The target is a helix-turn-helix DNA binding domain protein. Its site is a largely helical surface of mixed nonpolar and charged residues, and the binder is a nanobody.

Target sequence: MSDTARHPSTQHLLDLFEYEHLPEPLQAVSMPFSTLAHALADQLGDGVEMTVGLRKLLESKDAMVRHAVIQRRARGASE

Starting nanobody: QVQLQESGGGLVQAGGSLRLSCAASGTIPSFNQTGWYRQAPGKEREFVAAILLDWITHYADSVKGRFTISRDNAKNTVYLQMNSLKPEDTAVYYCAVFGIPPTTNLPAVYWGQGTQVTVSS

Modelled complex:
């Protein structure tokens, strides 16, 4: 790969933090996770523990997005 | 509600620089993240840069090394310093705040009206 290419495992995980396809309220929850994931990958570089860390962060993002869905349903019928 | 005002756009020759500002006012979410996005004619809006806190930053590959995002918390203003501008950077630039407003406690995104950047060759 090119000199600037990152490990495919890292890039695959980073792609899973994409948020722009989500409804905007869920984007607001997901976006901070994407910013952090990319910043850490850029600054710390590839490695086994980077992959582990990103997977755990992704799990956290998914949980928080689900939490926001539950909140939104509970309040979405009000004005 | 938070209100966002972009400024600093304009016409500049290739190789030049501009600094965009995104000033936030009104009811600002206590935990928020700011991003810059851009949209050229006939294209979808695309991510440019984001800042979380004062130091956690992420840039689109196309602007890395040329653009720098920063925040002045005292002024509730986020900046985008754009150096080594190219014609392909021509677009309307939007700032967006991703946060949880205290009035609703529900996540939301707020967009500015946009500022035009035109880079001539």
């Amino acid at each position: 790969m090119s000199d600037t290419a990152r490990h495919p495992s890292t890039q695959h995980l980073l792609d899973l933090f994409e948020y722009e396809h989500l409804p905007e309220p869920l984007q607001a929850v997901s976006m901070p996770f994407s910013t952090l994931a990319h910043a850490l990958a850029d600054q710390l570089g590839d490695g086994v523990e980077m992959t582990v860390g990103l997977r755990k962060l992704l799990e956290s993002k998914d949980a928080m997005v689900r939490h926001a869905v539950i909140q939104r349903r509970a309040r979405g019928a009000s004005e | 509600q938070v209100q966002l005002q972009e400024s600093g756009g304009g016409l500049v020759q290739a190789g030049g620089s501009l600094r965009l500002s995104c000033a936030a006012s009104g009811t600002i979410p206590s935990f928020n993240q700011t991003g810059w996005y851009r949209q050229a004619p006939g294209k979808e809006r695309e991510f440019v840069a984001a800042i979380l806190l004062d130091w956690i930053t992420h840039y689109a590959d196309s602007v890395k090394g040329r653009f720098t995002i920063s925040r002045d918390n005292a002024k509730n203003t986020v900046y985008l310093q754009m150096n080594s501008l190219k014609p392909e950077d021509t677009a309307v630039y939007y700032c967006a705040v991703f946060g949880i407003p205290p009035t609703t406690n529900l996540p939301a995104v707020y967009w500015g009206q946009g500022t035009q950047v035109t880079v001539s060759s």

All structures, and every gain or loss of binding, are computed rather than measured. Numbering is sequential along each chain, not by an antibody scheme, and residues belong to the binder unless marked as the target's. Each step mutates the parent, the best design so far.

Step 1 introduces L53G, H58R, N105K and L106S. H58 in CDR2 rests against target T35 and H38, while L53 has no stable partner. In CDR3, L106 meets target Q71 and R75, and N105 grazes that glutamine. As a result of these mutations, predicted affinity increases, and all are kept. R58 retains the packing and adds a salt bridge to target E18 and hydrogen bonds to target S34 and H38, while S106 hydrogen-bonds to target R75. These polar links probably contribute, though none is tested alone.

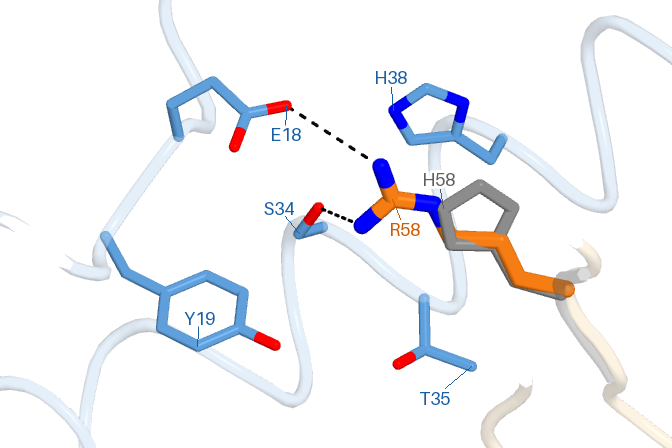
H58R beside target E18, S34, T35 and H38, with the old side chain gray, the new one orange and target residues blue. These views use one predicted model apiece and draw its polar contacts as dashes; a bond that most other predictions lack is treated as absent in the text.

Step 2 combines R58H, S106Q, P107I and V109L. R58 and S106 make the links just described, P107 lies against target P25 and V29, and V109 against target E24 and A28. Carrying these mutations, the binder is greatly impaired in predicted binding relative to the parent. H58 and Q106 offer only packing, I107 shifts toward target A28, L109 disengages, and F98 loses target Y19 and Q27. Both lost polar bonds and a displaced CDR3 may be responsible.

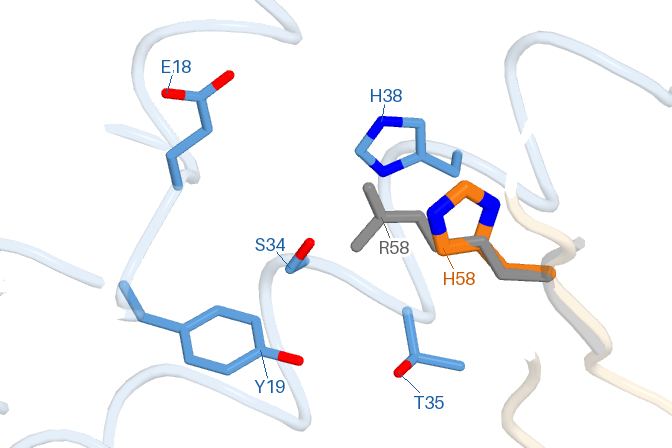
R58H beside target E18, S34, T35 and H38.

Step 3 makes L52K and V109K, replacing side chains that cover target P32 and T35, and target E24 and A28, respectively. The pair is predicted to yield a much looser binder. No reliable pose emerges, perhaps because charged lysines are costly to bury.

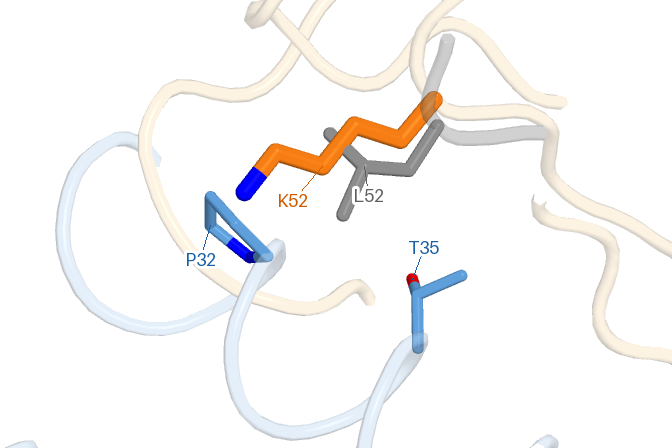
L52K overlaid on the parent's pose, near target P32 and T35.

Step 4 pairs T57L with R58S. T57 only brushes target A39, whereas R58 bonds to target E18, S34 and H38. As a result of the pair, computed affinity falls sharply. L57 remains peripheral, S58 touches only target T35, and S106 loses its hydrogen bond. Serine appears too short to reach arginine's polar partners.

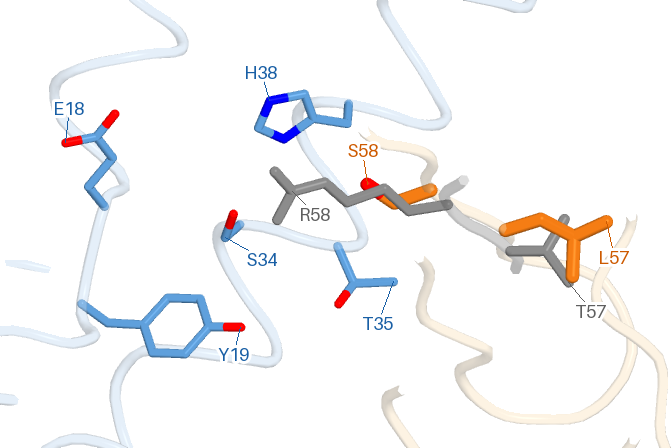
R58S and T57L near target E18, S34, T35 and H38.

Step 5 alters the same arginine with R58K, while P107S replaces the proline against target P25 and V29. With both, the binder is severely impaired in modelled binding and cannot be placed with confidence. Lysine keeps the charge but lacks arginine's branched hydrogen-bonding group, and serine lacks proline's rigid nonpolar ring. Either difference could matter.

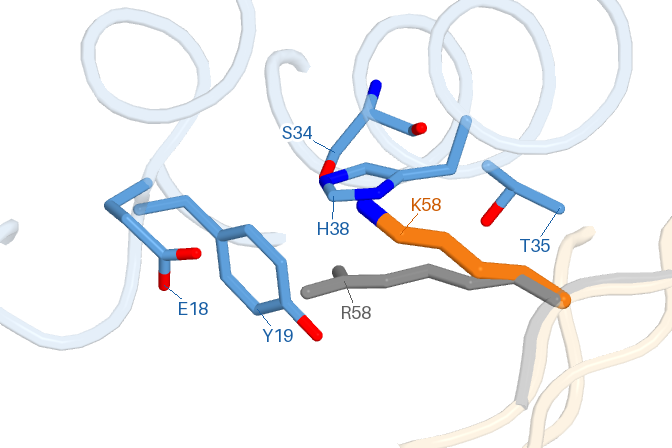
R58K overlaid on the parent's pose, near target E18, S34 and H38.

Step 6 makes W55T and S106D. W55 has no lasting contact, and S106 hydrogen-bonds to target R75. These mutations yield a binder predicted to be tighter, which becomes the parent. T55 stays out of the interface, while D106 packs against target R72 and forms salt bridges with target R72 and R75. A carboxylate paired with two arginines is the likeliest explanation, although W55T may contribute.

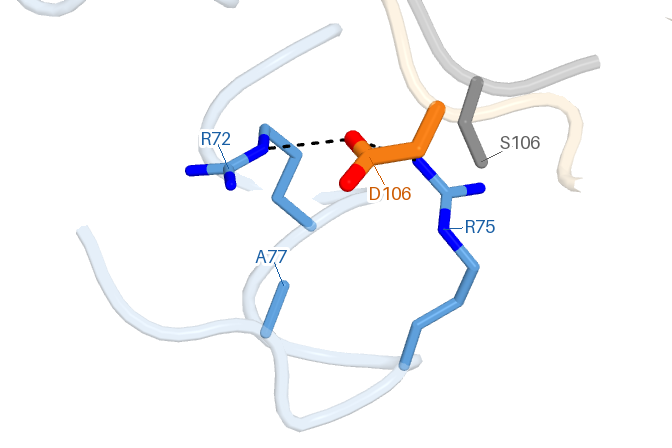
S106D beside target R72 and R75.

Step 7 combines I56L, T57S, F98M and P107Y. I56 sits on target T35 and L36, with T57 at the margin. F98 spans target Y19, Q27, A28 and M31, and P107 meets target P25 and V29. As a result, predicted affinity drops steeply. M98 keeps only target A28 and M31, L56 trades target T35 for A39, and Y107 trades target P25 for A28. The original shapes seem to fit this surface more closely.

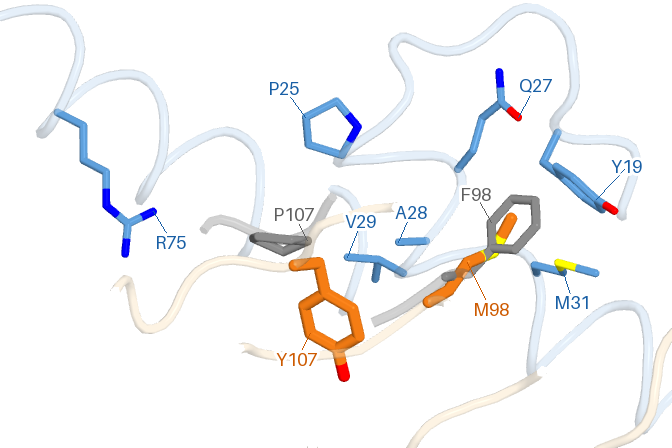
F98M and P107Y among target Y19, P25, Q27, A28, V29 and M31.

Step 8 introduces G35F and V109N. G35 lies just within reach of target M31, and V109 leans on target E24. Carrying both, the binder is expected to bind far more weakly than the parent. F35 gains packing against target M31, but N109 makes only glancing contacts, F98 loses target Y19, and W111 loses its hydrogen bond to target E24. Bulk at 35 or polarity at 109 may unsettle these neighbors.

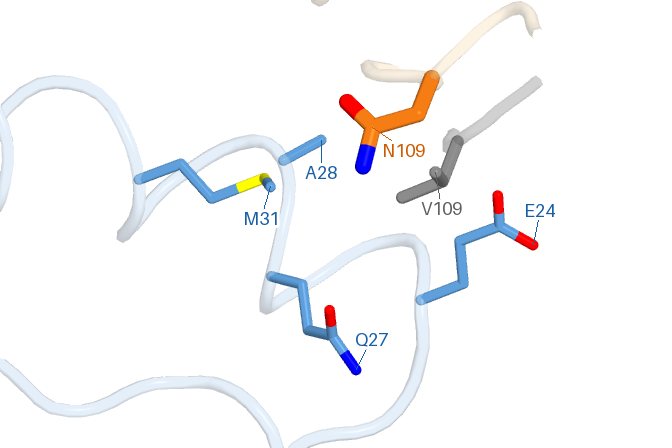
V109N beside target E24, A28 and M31.

Step 9 makes Q33V, D106E, A108T and V109I. Q33 in CDR1 hydrogen-bonds to target T35 and the backbone of target M31, and D106 bridges the target arginines. A108 skims target P25 and A28, and V109 meets target E24. The set yields a far looser binder in the prediction, with no dependable pose. Valine cannot supply glutamine's side-chain hydrogen bonds, one of several possible causes.

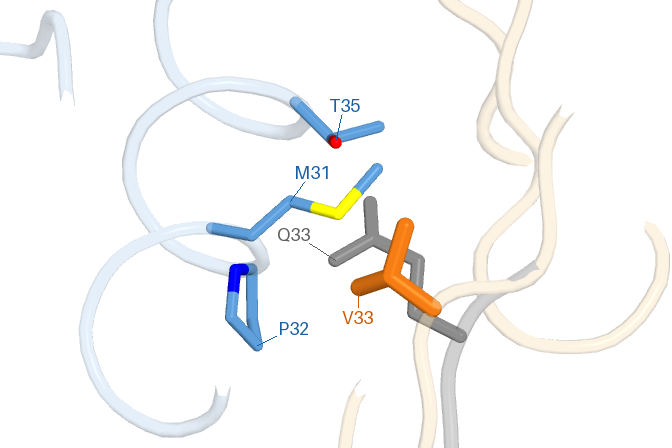
Q33V overlaid on the parent's pose, near target M31, P32 and T35.

Step 10 pairs R58S with T104V. In this parent, R58 hydrogen-bonds to target S34 and H38, and T104 grazes target R75. As a result of the pair, computed affinity decreases. S58 again reaches only target T35, Q33 loses its hold on that threonine, and V104 finds no steady partner. As in step 4, the shorter side chain at 58 is a plausible cause.

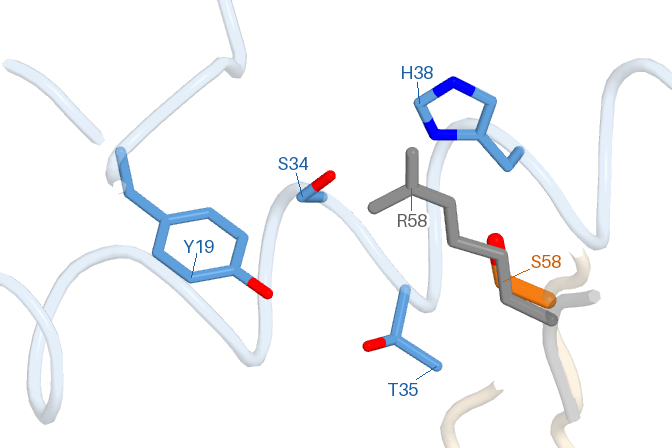
R58S beside target S34, T35 and H38.

Step 11 introduces Q33Y and G99P, replacing the glutamine bonded to target M31 and T35 and a glycine that brushes target A28. Carrying these, the binder is heavily impaired in predicted binding, and its placement is uncertain. Tyrosine might crowd the target helix, or proline might distort CDR3.

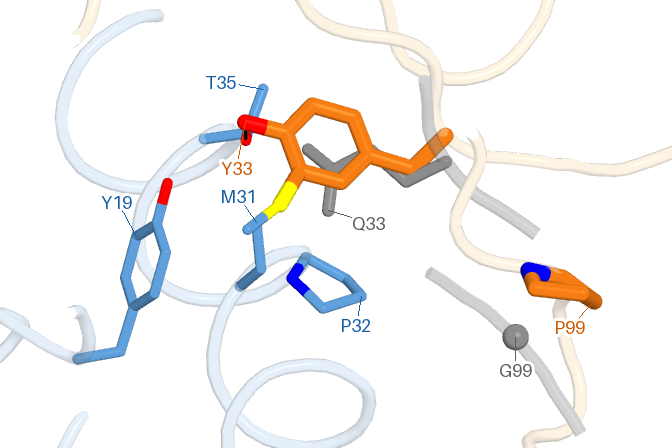
Q33Y and G99P near target Y19, M31, P32 and T35.

Step 12 makes G99V and T104S, at positions in faint contact with target A28 and R75, respectively. Together they yield a tighter modelled binder and are carried forward. V99 still only grazes target A28, while S104 gains a backbone hydrogen bond with target R75. That bond may help, though either mutation could have adjusted the loop to allow it.

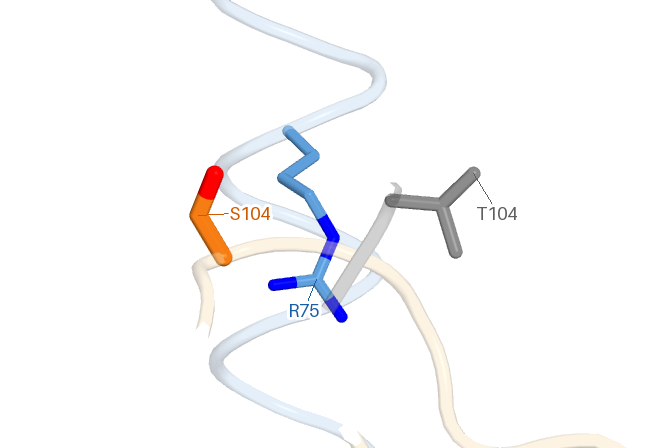
T104S beside target R75, with the earlier binder overlaid on the new pose.

Step 13 combines G35S, V99I, K105P and D106L. G35, V99 and K105 lightly touch target M31, A28 and R75, respectively, and D106 pairs with target R72 and R75. As a result, expected affinity decreases greatly. L106 merely rests on target R75, P105 loses contact, and F31, I56 and F98 each shed packing. The missing salt bridges probably matter, possibly compounded by proline's constraint on the loop.

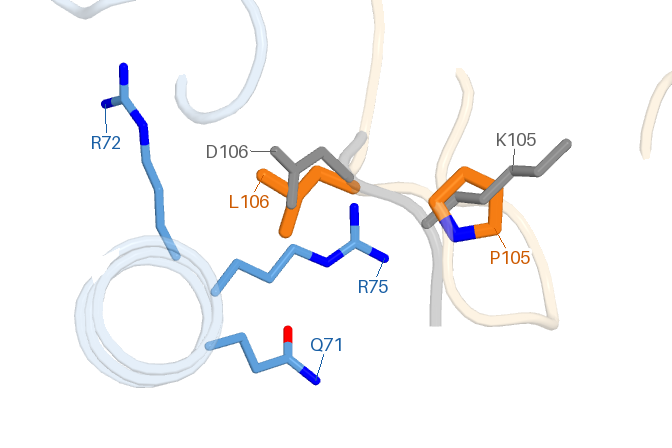
D106L and K105P near target Q71, R72 and R75.

Step 14 makes L52I and I56P, where the old side chains together cover target P32, T35 and L36. With this pair, the binder falls far below the parent in predicted binding and has no trustworthy pose. Altered branching or a backbone kink could spoil the fit of CDR2.

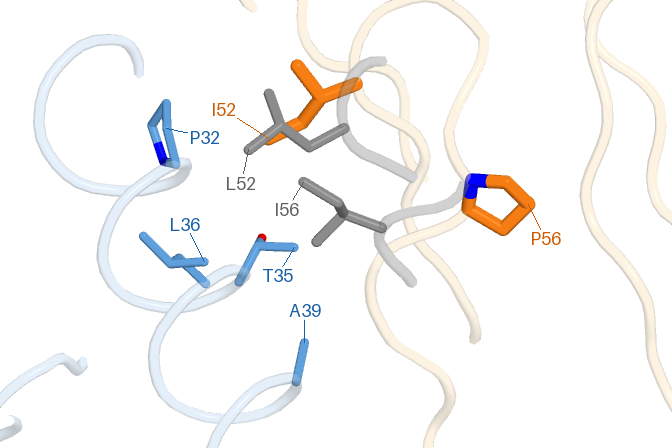
L52I and I56P near target P32, T35, L36 and A39.

Step 15 introduces I56Q and T57V. I56 lies on target T35 and L36, and T57 skims target T35 and A39. The mutations yield a much looser computed binder, again without a reliable pose. A polar amide may be poorly suited to covering target L36.

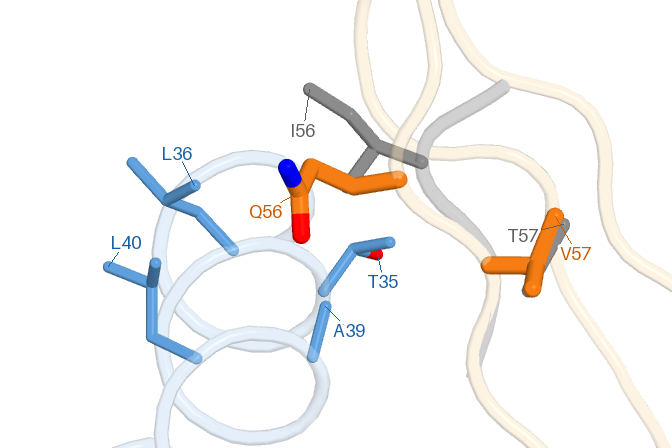
I56Q and T57V overlaid on the parent's pose, near target T35, L36 and A39.

Step 16 pairs F31Y with V99N. F31 rests on target P32, and V99 brushes target A28. As a result of the pair, predicted affinity falls sharply. The modelled complex is too uncertain for contacts to explain this, although both mutations add polarity near nonpolar target residues.

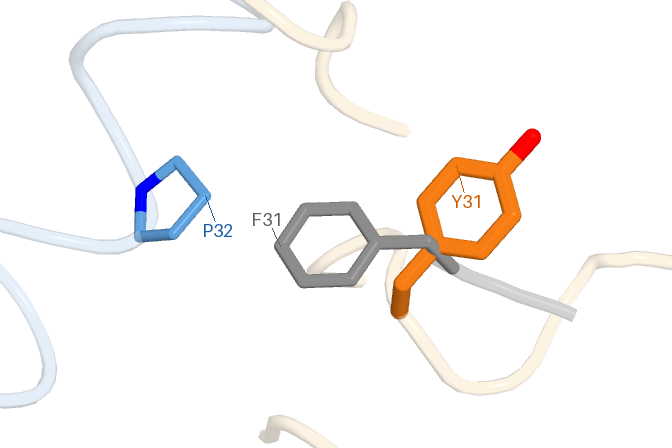
F31Y overlaid on the parent's pose, beside target P32.

The best design comes from step 12 and is predicted to bind far better than the starting nanobody. It carries L53G, W55T, H58R, G99V, T104S, N105K and L106D.

Final sequence: QVQLQESGGGLVQAGGSLRLSCAASGTIPSFNQTGWYRQAPGKEREFVAAILGDTITRYADSVKGRFTISRDNAKNTVYLQMNSLKPEDTAVYYCAVFVIPPTSKDPAVYWGQGTQVTVSS

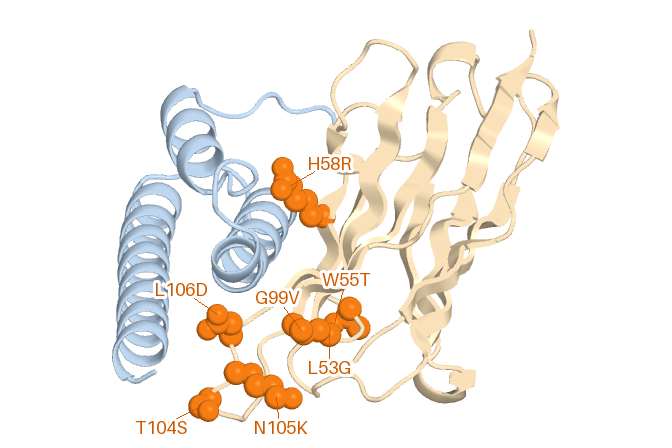
The final complex, with the target pale blue, the binder pale orange and side chains that differ from the start as orange spheres.

The predictions favor a closely fitted nonpolar center flanked by complementary charges, though every step changes several residues and individual roles remain inferences. At one flank they favor arginine at 58, reaching target E18, S34 and H38. At the other they favor aspartate at 106, paired with target R72 and R75 and supported by a backbone hydrogen bond at 104.

Between these, F31, L52 and I56 cover target P32, T35 and L36, aromatic F98 spans target Y19, Q27, A28 and M31, and compact P107 and V109 fit against target E24, P25 and V29. Q33 adds a hydrogen bond to target T35. From the framework, Y37 and W111 hydrogen-bond to target Y19 and E24, while R45 and K64 pair with target E20 and D42.

The predictions disfavor variants that replace R58 or Q33, remove the charge at 106, or put polar side chains or new prolines in the packed center. Even conservative exchanges there appear in variants with much weaker predicted binding, suggesting that shape matters alongside hydrophobicity.